# A nanobody against a mycobacterial AraC/XylS-type domain

The surface this nanobody covers is mostly helical, broken by a short loop, with nonpolar patches lying among charged side chains. It belongs to an HTH araC/xylS-type domain-containing protein from Mycobacterium sp. ACS1612. All structures and binding outcomes here are computed predictions, not measurements.

Target: MQEIVYRVLRSDQGGRLLALACQATTHPVGAAVAYIDAHLPAPLRGDALAARVCLSPSSFSRVFRETTGCGPYQYVKEARLNRARHLLDDGRCTVADAAHQVGYVSVSNFIKAFRRRFGTTPGDYANAHPFRHAS

Starting binder: QVQLQESGGGLVQAGGSLRLSCAASGTLFSIVSMGWYRQAPGKQREWVAGIFFGGSPEYADFVKGRFTISRDNAKNTVFLQMNSLKPEDTAVYYCNRVDMPRRRPLGPWGKGTQVTVSS

Predicted structure:
């Protein structure tokens, strides 16, 4: 059953089905944000995001900025760092675990980005705030 | 569509503090960047501070160190804590959605909230 549906979606009709889905879906930036939030660990390329919402890369970047107030790359960076802070607030993750769960390959780069964003290292952050939810 | 209402202005002595609030209604507040602008009599409206959807702040050079922008997404509210106020801070303060790289407003203006700092 699923294999028949899968074969239809991969056929010559696949491009038309995608176009119809884009016409029937919500606002393209809202759809892109939902996808970003669901796939933070994965590579999130601007051209692939644009294609998912049926826009050229330049149109996507412009509409995304007009809606959110920042470009898609800046959005992804902010979303990853905020997710990592939430993971550290939960107290279930090491710094390395949080970095990898939000899509950083280099823990060192994660520490630098986190410090730049929040004013403290992720390790110090976790130690300073561990008890707001654990007490 | 987002509707915005500023509050928290008033009369304060130089050196004093005020906390401005910007209540937003409508959808998608959690994914928009917000900012504060001000307009003194006879002057053009100018950007004061902005905050990304995730909470990263940016400030105009003239207010750095004295003002703090923050947001509470659960309450759909942006705040501007203004400390060490000076008479030259006297203006109507407005909030808006902001294009952060360009520091430009993205939506219509509200009525604003008056801040008056006496010497």

Numbering is sequential along each chain, with no antibody scheme. Each trial changes the baseline, the best design so far.

## CDR1 at the target's loop

Trial 1 makes S33V in CDR1. The binder's S33 pairs backbone to backbone with target T68 and also hydrogen-bonds to that backbone through its side chain. The S33V form is predicted to grip the target more tightly and becomes the baseline. Valine keeps the backbone pairing and rests on target G69 and C70, while binder V32 settles against T68. The added packing probably outweighs the lost hydroxyl.

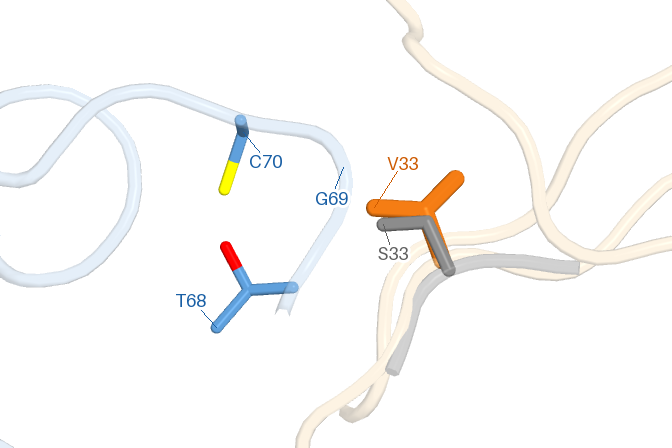
S33V beside target T68, G69 and C70, with the old side chain gray, the new one orange and target residues blue. Each close-up shows one of several predicted models, with close polar atoms joined by dashes; the text goes by what most predictions agree on, which may be fewer bonds.

## CDR2 along the helix

Trial 2 tries F52N, replacing a ring that lies against target C70 and E78. In terms of binding, this presumably makes the binder far inferior to the baseline. Asparagine hydrogen-bonds to E78 and binder D99 gains a salt bridge to target R65, but the ring's packing disappears and binder I31 leaves target Y75. Polar contacts seem a poor substitute for nonpolar bulk here.

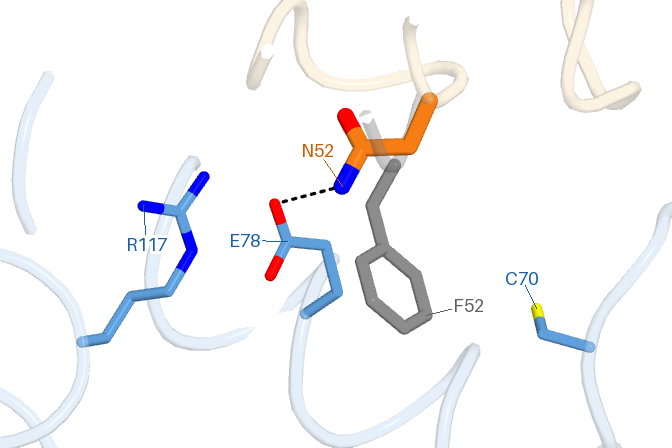
F52N with target C70, E78 and R117.

Trial 3 introduces G55Y at a glycine that only grazes target R117. With G55Y in place, predicted binding falls. Tyrosine merely brushes target R85, and although binder S56 gains a hydrogen bond to target N82, I31 again loses Y75. Glycine allows backbone shapes that other residues resist, and this turn may need that freedom.

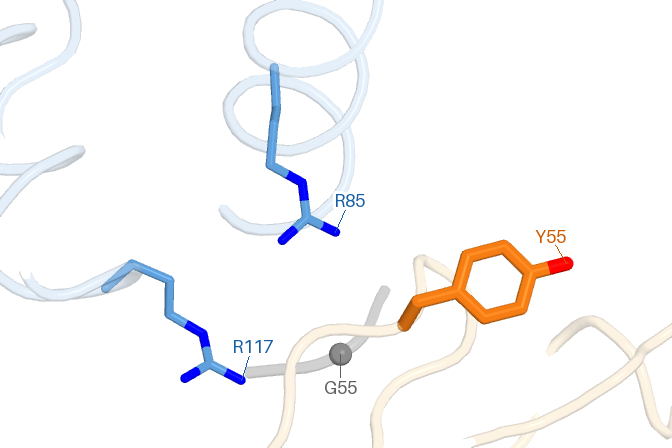
G55Y with target R85 and R117.

Trial 4 combines F52K/G54E. Binder F52 covers target C70 and E78, and the backbone of G54 hydrogen-bonds to target R85 and R117. Against the baseline, the pair likely loses on binding by a wide margin. The pose shifts, neither new residue holds a steady contact, and binder F53 moves from target A79 to C70. Opposite charges nearby evidently do not guarantee salt bridges, though neither change can be blamed alone.

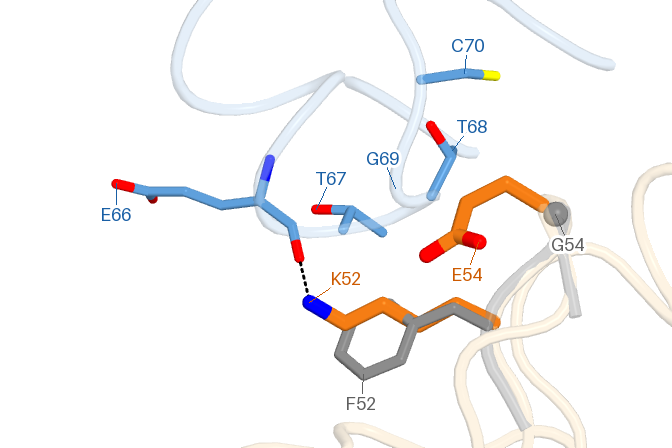
F52K/G54E with target E66, T67, T68, G69 and C70, the old binder laid onto the new pose.

## The nonpolar residues of CDR1

Trial 5 makes I31L, where the binder's isoleucine touches target V33, T68 and Y75. The I31L form is expected to hold the target less tightly. Leucine keeps only target V33, though binder S56 picks up a hydrogen bond to target N82. The two side chains are isomers, so shape probably matters: isoleucine branches closer to the backbone.

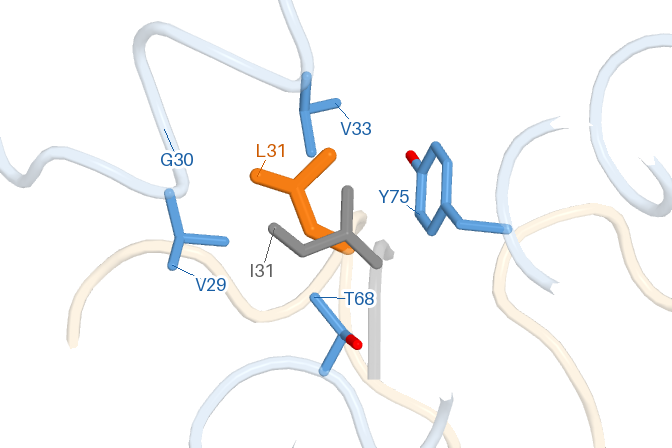
I31L among target V29, G30, V33, T68 and Y75.

Trial 6 tests V32I/V33S. Binder V32 leans on target T68, while binder V33 pairs with that residue's backbone and covers G69 and C70. The combination presumably makes a weaker binder than the baseline. Isoleucine only skims T67 and T68, and serine regains its hydrogen bond but gives up the packing. This agrees with trial 1, although V32I may share responsibility.

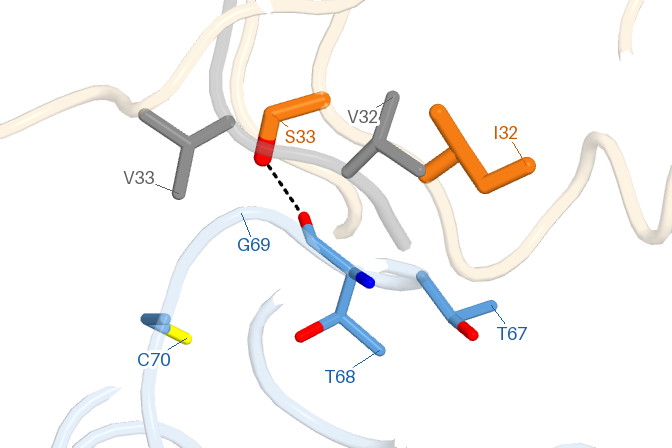
V32I/V33S with target T67, T68, G69 and C70.

## CDR3 and the flanking loops

Trial 7 places D99F in CDR3, where the aspartate rests against target R65. With D99F in place, predicted binding stays about level, so the baseline is kept. Phenylalanine lies against R65 and G69, and binder S56 bonds to target N82. The extra surface may just offset losing a charge complementary to arginine.

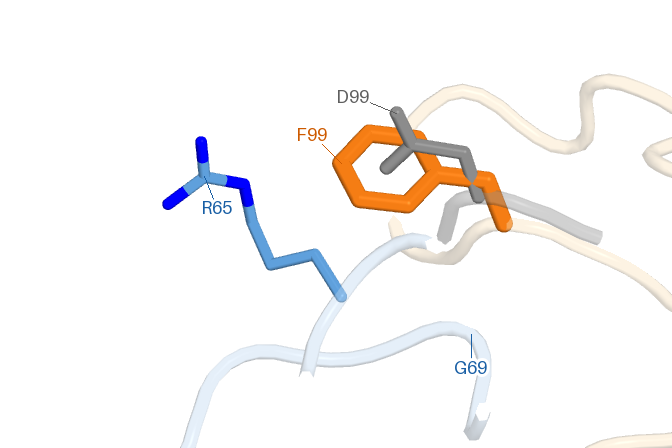
D99F with target R65 and G69.

Trial 8 pairs G54L/P101A. Binder G54 makes backbone hydrogen bonds to target R85 and R117, and P101 lightly touches R65, G69 and Q74. Against the baseline, the pair likely ties on binding and is not carried forward. Leucine packs against target N82, alanine finds no lasting partner, and binder F53 loses target A79. Gains and losses may cancel, but position 54 apparently can accept a side chain.

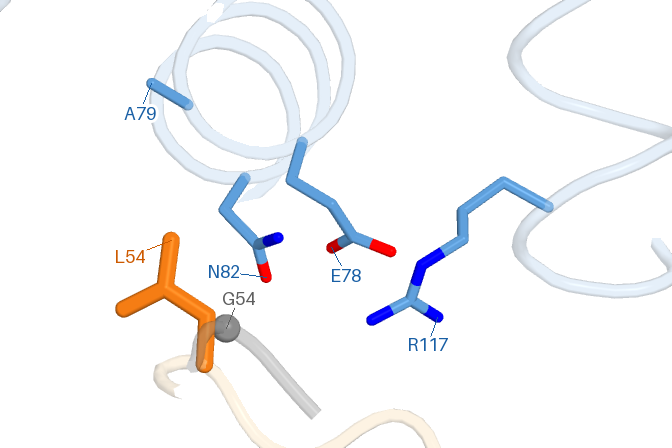
G54L with target E78, A79, N82 and R117.

Trial 9 makes L28D/S56F. Binder L28 grazes target T67, and S56 sits against target R117. This form is predicted to grip the target far less tightly. No reliable pose emerges, so contacts cannot show whether the new charge, the new ring or both are responsible.

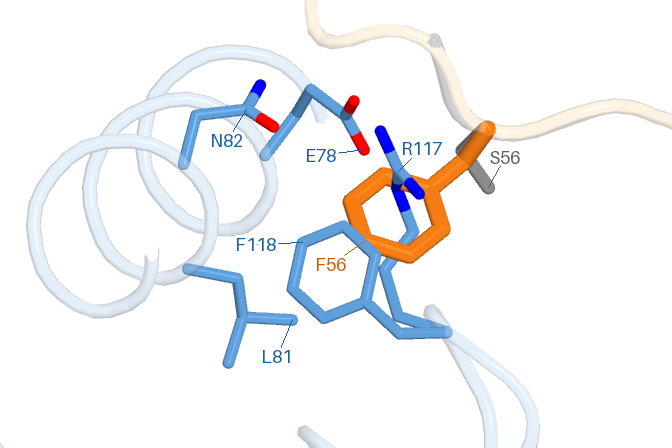
S56F with target E78, L81, N82, R117 and F118, the variant laid onto the earlier design's pose.

## Around target Y75 and E78

Trial 10 tries F52L, again replacing the ring on target C70 and E78. For binding, F52L presumably makes the binder superior to the baseline, and it is carried forward. Leucine packs against target Q74 and E78, and the backbones of binder G55 and S56 now hydrogen-bond to E78. A smaller side chain that is still nonpolar may let CDR2 settle closer while preserving packing that asparagine and lysine do not supply.

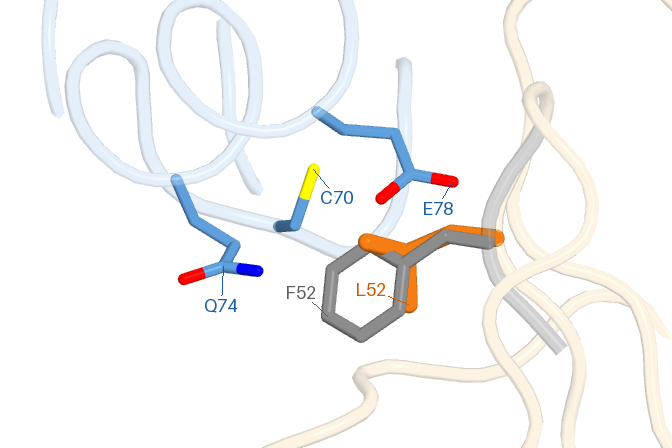
F52L with target C70, Q74 and E78.

Trial 11 repeats I31L on this baseline, where the isoleucine touches target V33 and Y75. With I31L in place, predicted binding falls sharply. Leucine again retains only target V33. Binder S56 gains a hydrogen bond to target R117, but L52 loses target Q74 and G55 loses its bond to E78. The fit at position 31 seems to help seat CDR2 as well.

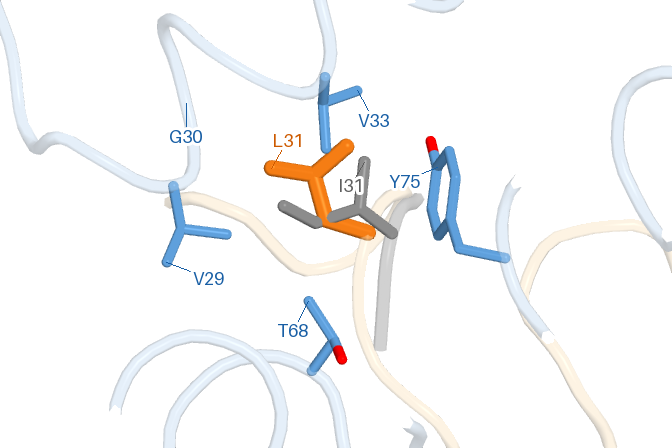
I31L in the F52L background, with target V29, G30, V33, T68 and Y75.

## Both ends of the site

Trial 12 combines S56Y/R97H. Binder S56 bonds through its backbone to target E78 and rests on R117, while binder R97 hydrogen-bonds to the backbone of target E66. Against the baseline, the pair likely loses on binding. Tyrosine preserves serine's contacts, histidine bonds to the T67 backbone and packs on T67 and T68, and binder L28 meets target H27. Losing arginine's reach to E66 may matter, but the contacts do not clearly explain the result.

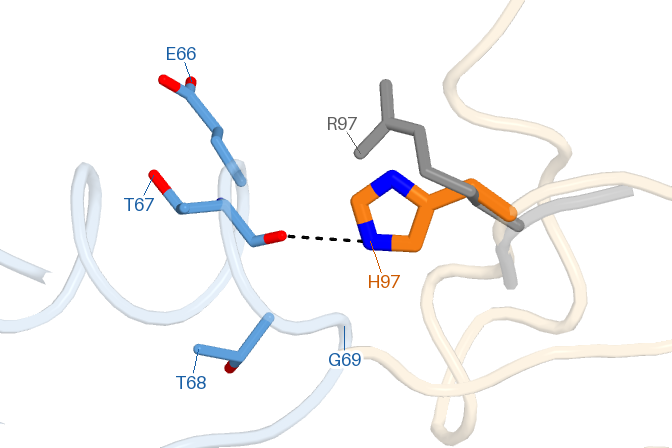
R97H with target E66, T67, T68 and G69.

Trial 13 makes V33T/R102S. Binder V33 pairs with the target T68 backbone and covers G69 and C70, while binder R102 sits near the like charge of target R65. This form is predicted to grip the target more tightly and becomes the baseline. Threonine keeps the pairing and the G69 contact and adds a hydrogen bond to the T68 backbone. S102 only brushes R65, against which binder P101 now packs. Threonine's blend of branching and hydroxyl could help, as could relief of charge repulsion, but their shares cannot be separated.

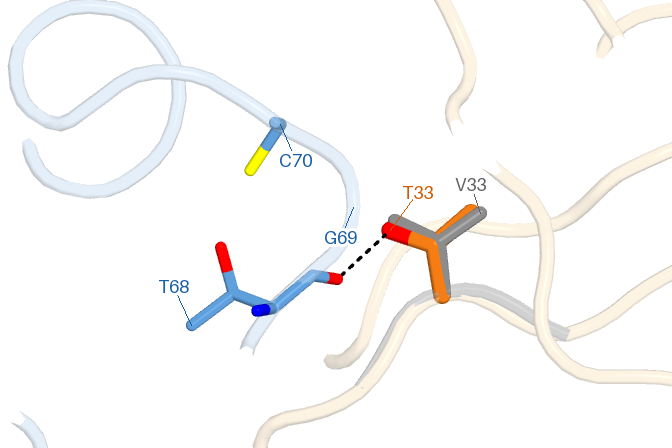
V33T with target T68, G69 and C70.

## The tip of CDR2

Trial 14 tests F53N, removing a ring that spans target Y75, E78 and A79. The change presumably leaves binding on par with the baseline, which is retained. Asparagine both packs against Y75 and hydrogen-bonds to it, and binder I31 gains target T68. These contacts may compensate for the ring.

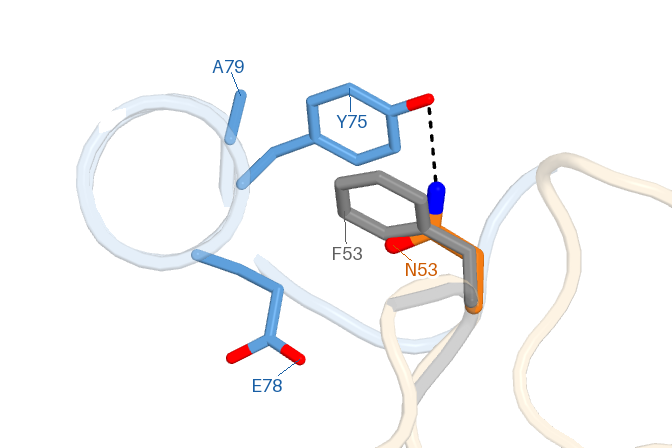
F53N with target Y75, E78 and A79.

Trial 15 introduces G55E, where the glycine backbone hydrogen-bonds to target E78. With G55E in place, predicted binding drops steeply. Glutamate scarcely reaches target R85. Binder S56 loses both E78 and R117, and T33 loses target G69, although I31 gains T68. As with tyrosine, a side chain probably disturbs the turn, and an acid near E78 may add repulsion.

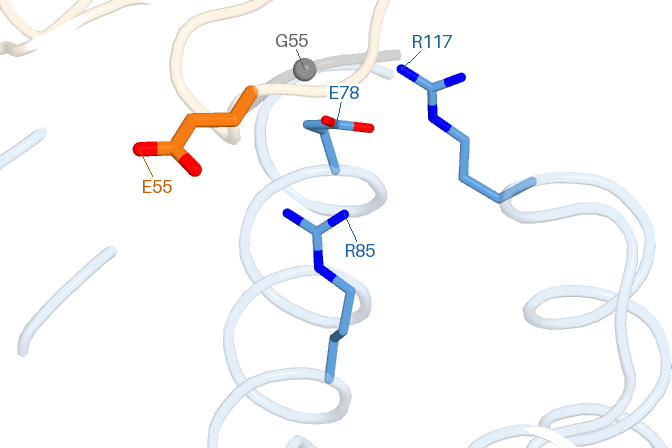
G55E with target E78, R85 and R117.

## What this surface wants

The best design overall comes from trial 13 and differs from the start by S33T/F52L/R102S. It is predicted to bind far better than the start, with a confidently modelled interface.

Final binder: QVQLQESGGGLVQAGGSLRLSCAASGTLFSIVTMGWYRQAPGKQREWVAGILFGGSPEYADFVKGRFTISRDNAKNTVFLQMNSLKPEDTAVYYCNRVDMPSRRPLGPWGKGTQVTVSS

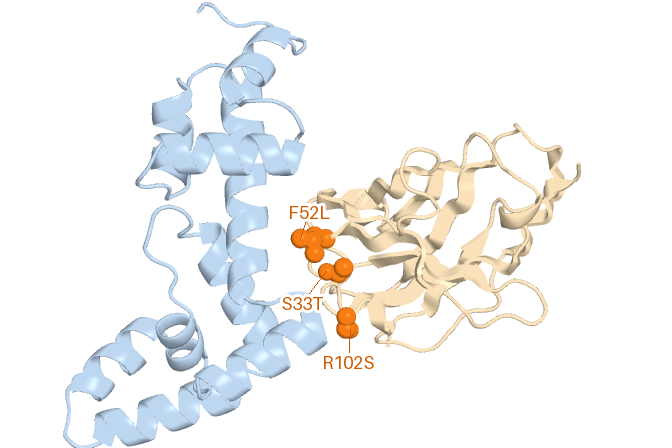
The whole final complex, with the target pale blue, the binder pale orange and side chains that differ from the start as orange spheres.

The predictions favor a binder that meets the target's loop backbone to backbone, through position 33 at T68 and M100 at G69, with R97 reaching the backbone of target E66. Position 33 suits a small branched residue, valine or threonine. Beside target V33 and Y75, position 31 prefers isoleucine to leucine.

Along the helix, the predictions favor leucine at binder position 52, against target C70, Q74 and E78, and glycine at 55, so that the CDR2 backbone can bond to E78. Binder positions 53 and 99 are more forgiving, as 54 seems to be. Near target R65, the favored design has a salt bridge from D99 and a neutral residue at 102.

The changes to avoid are polar or charged residues at 52 and bulky or acidic ones at 55. Aromatics at 56 also deserve caution, though they appear only alongside other changes.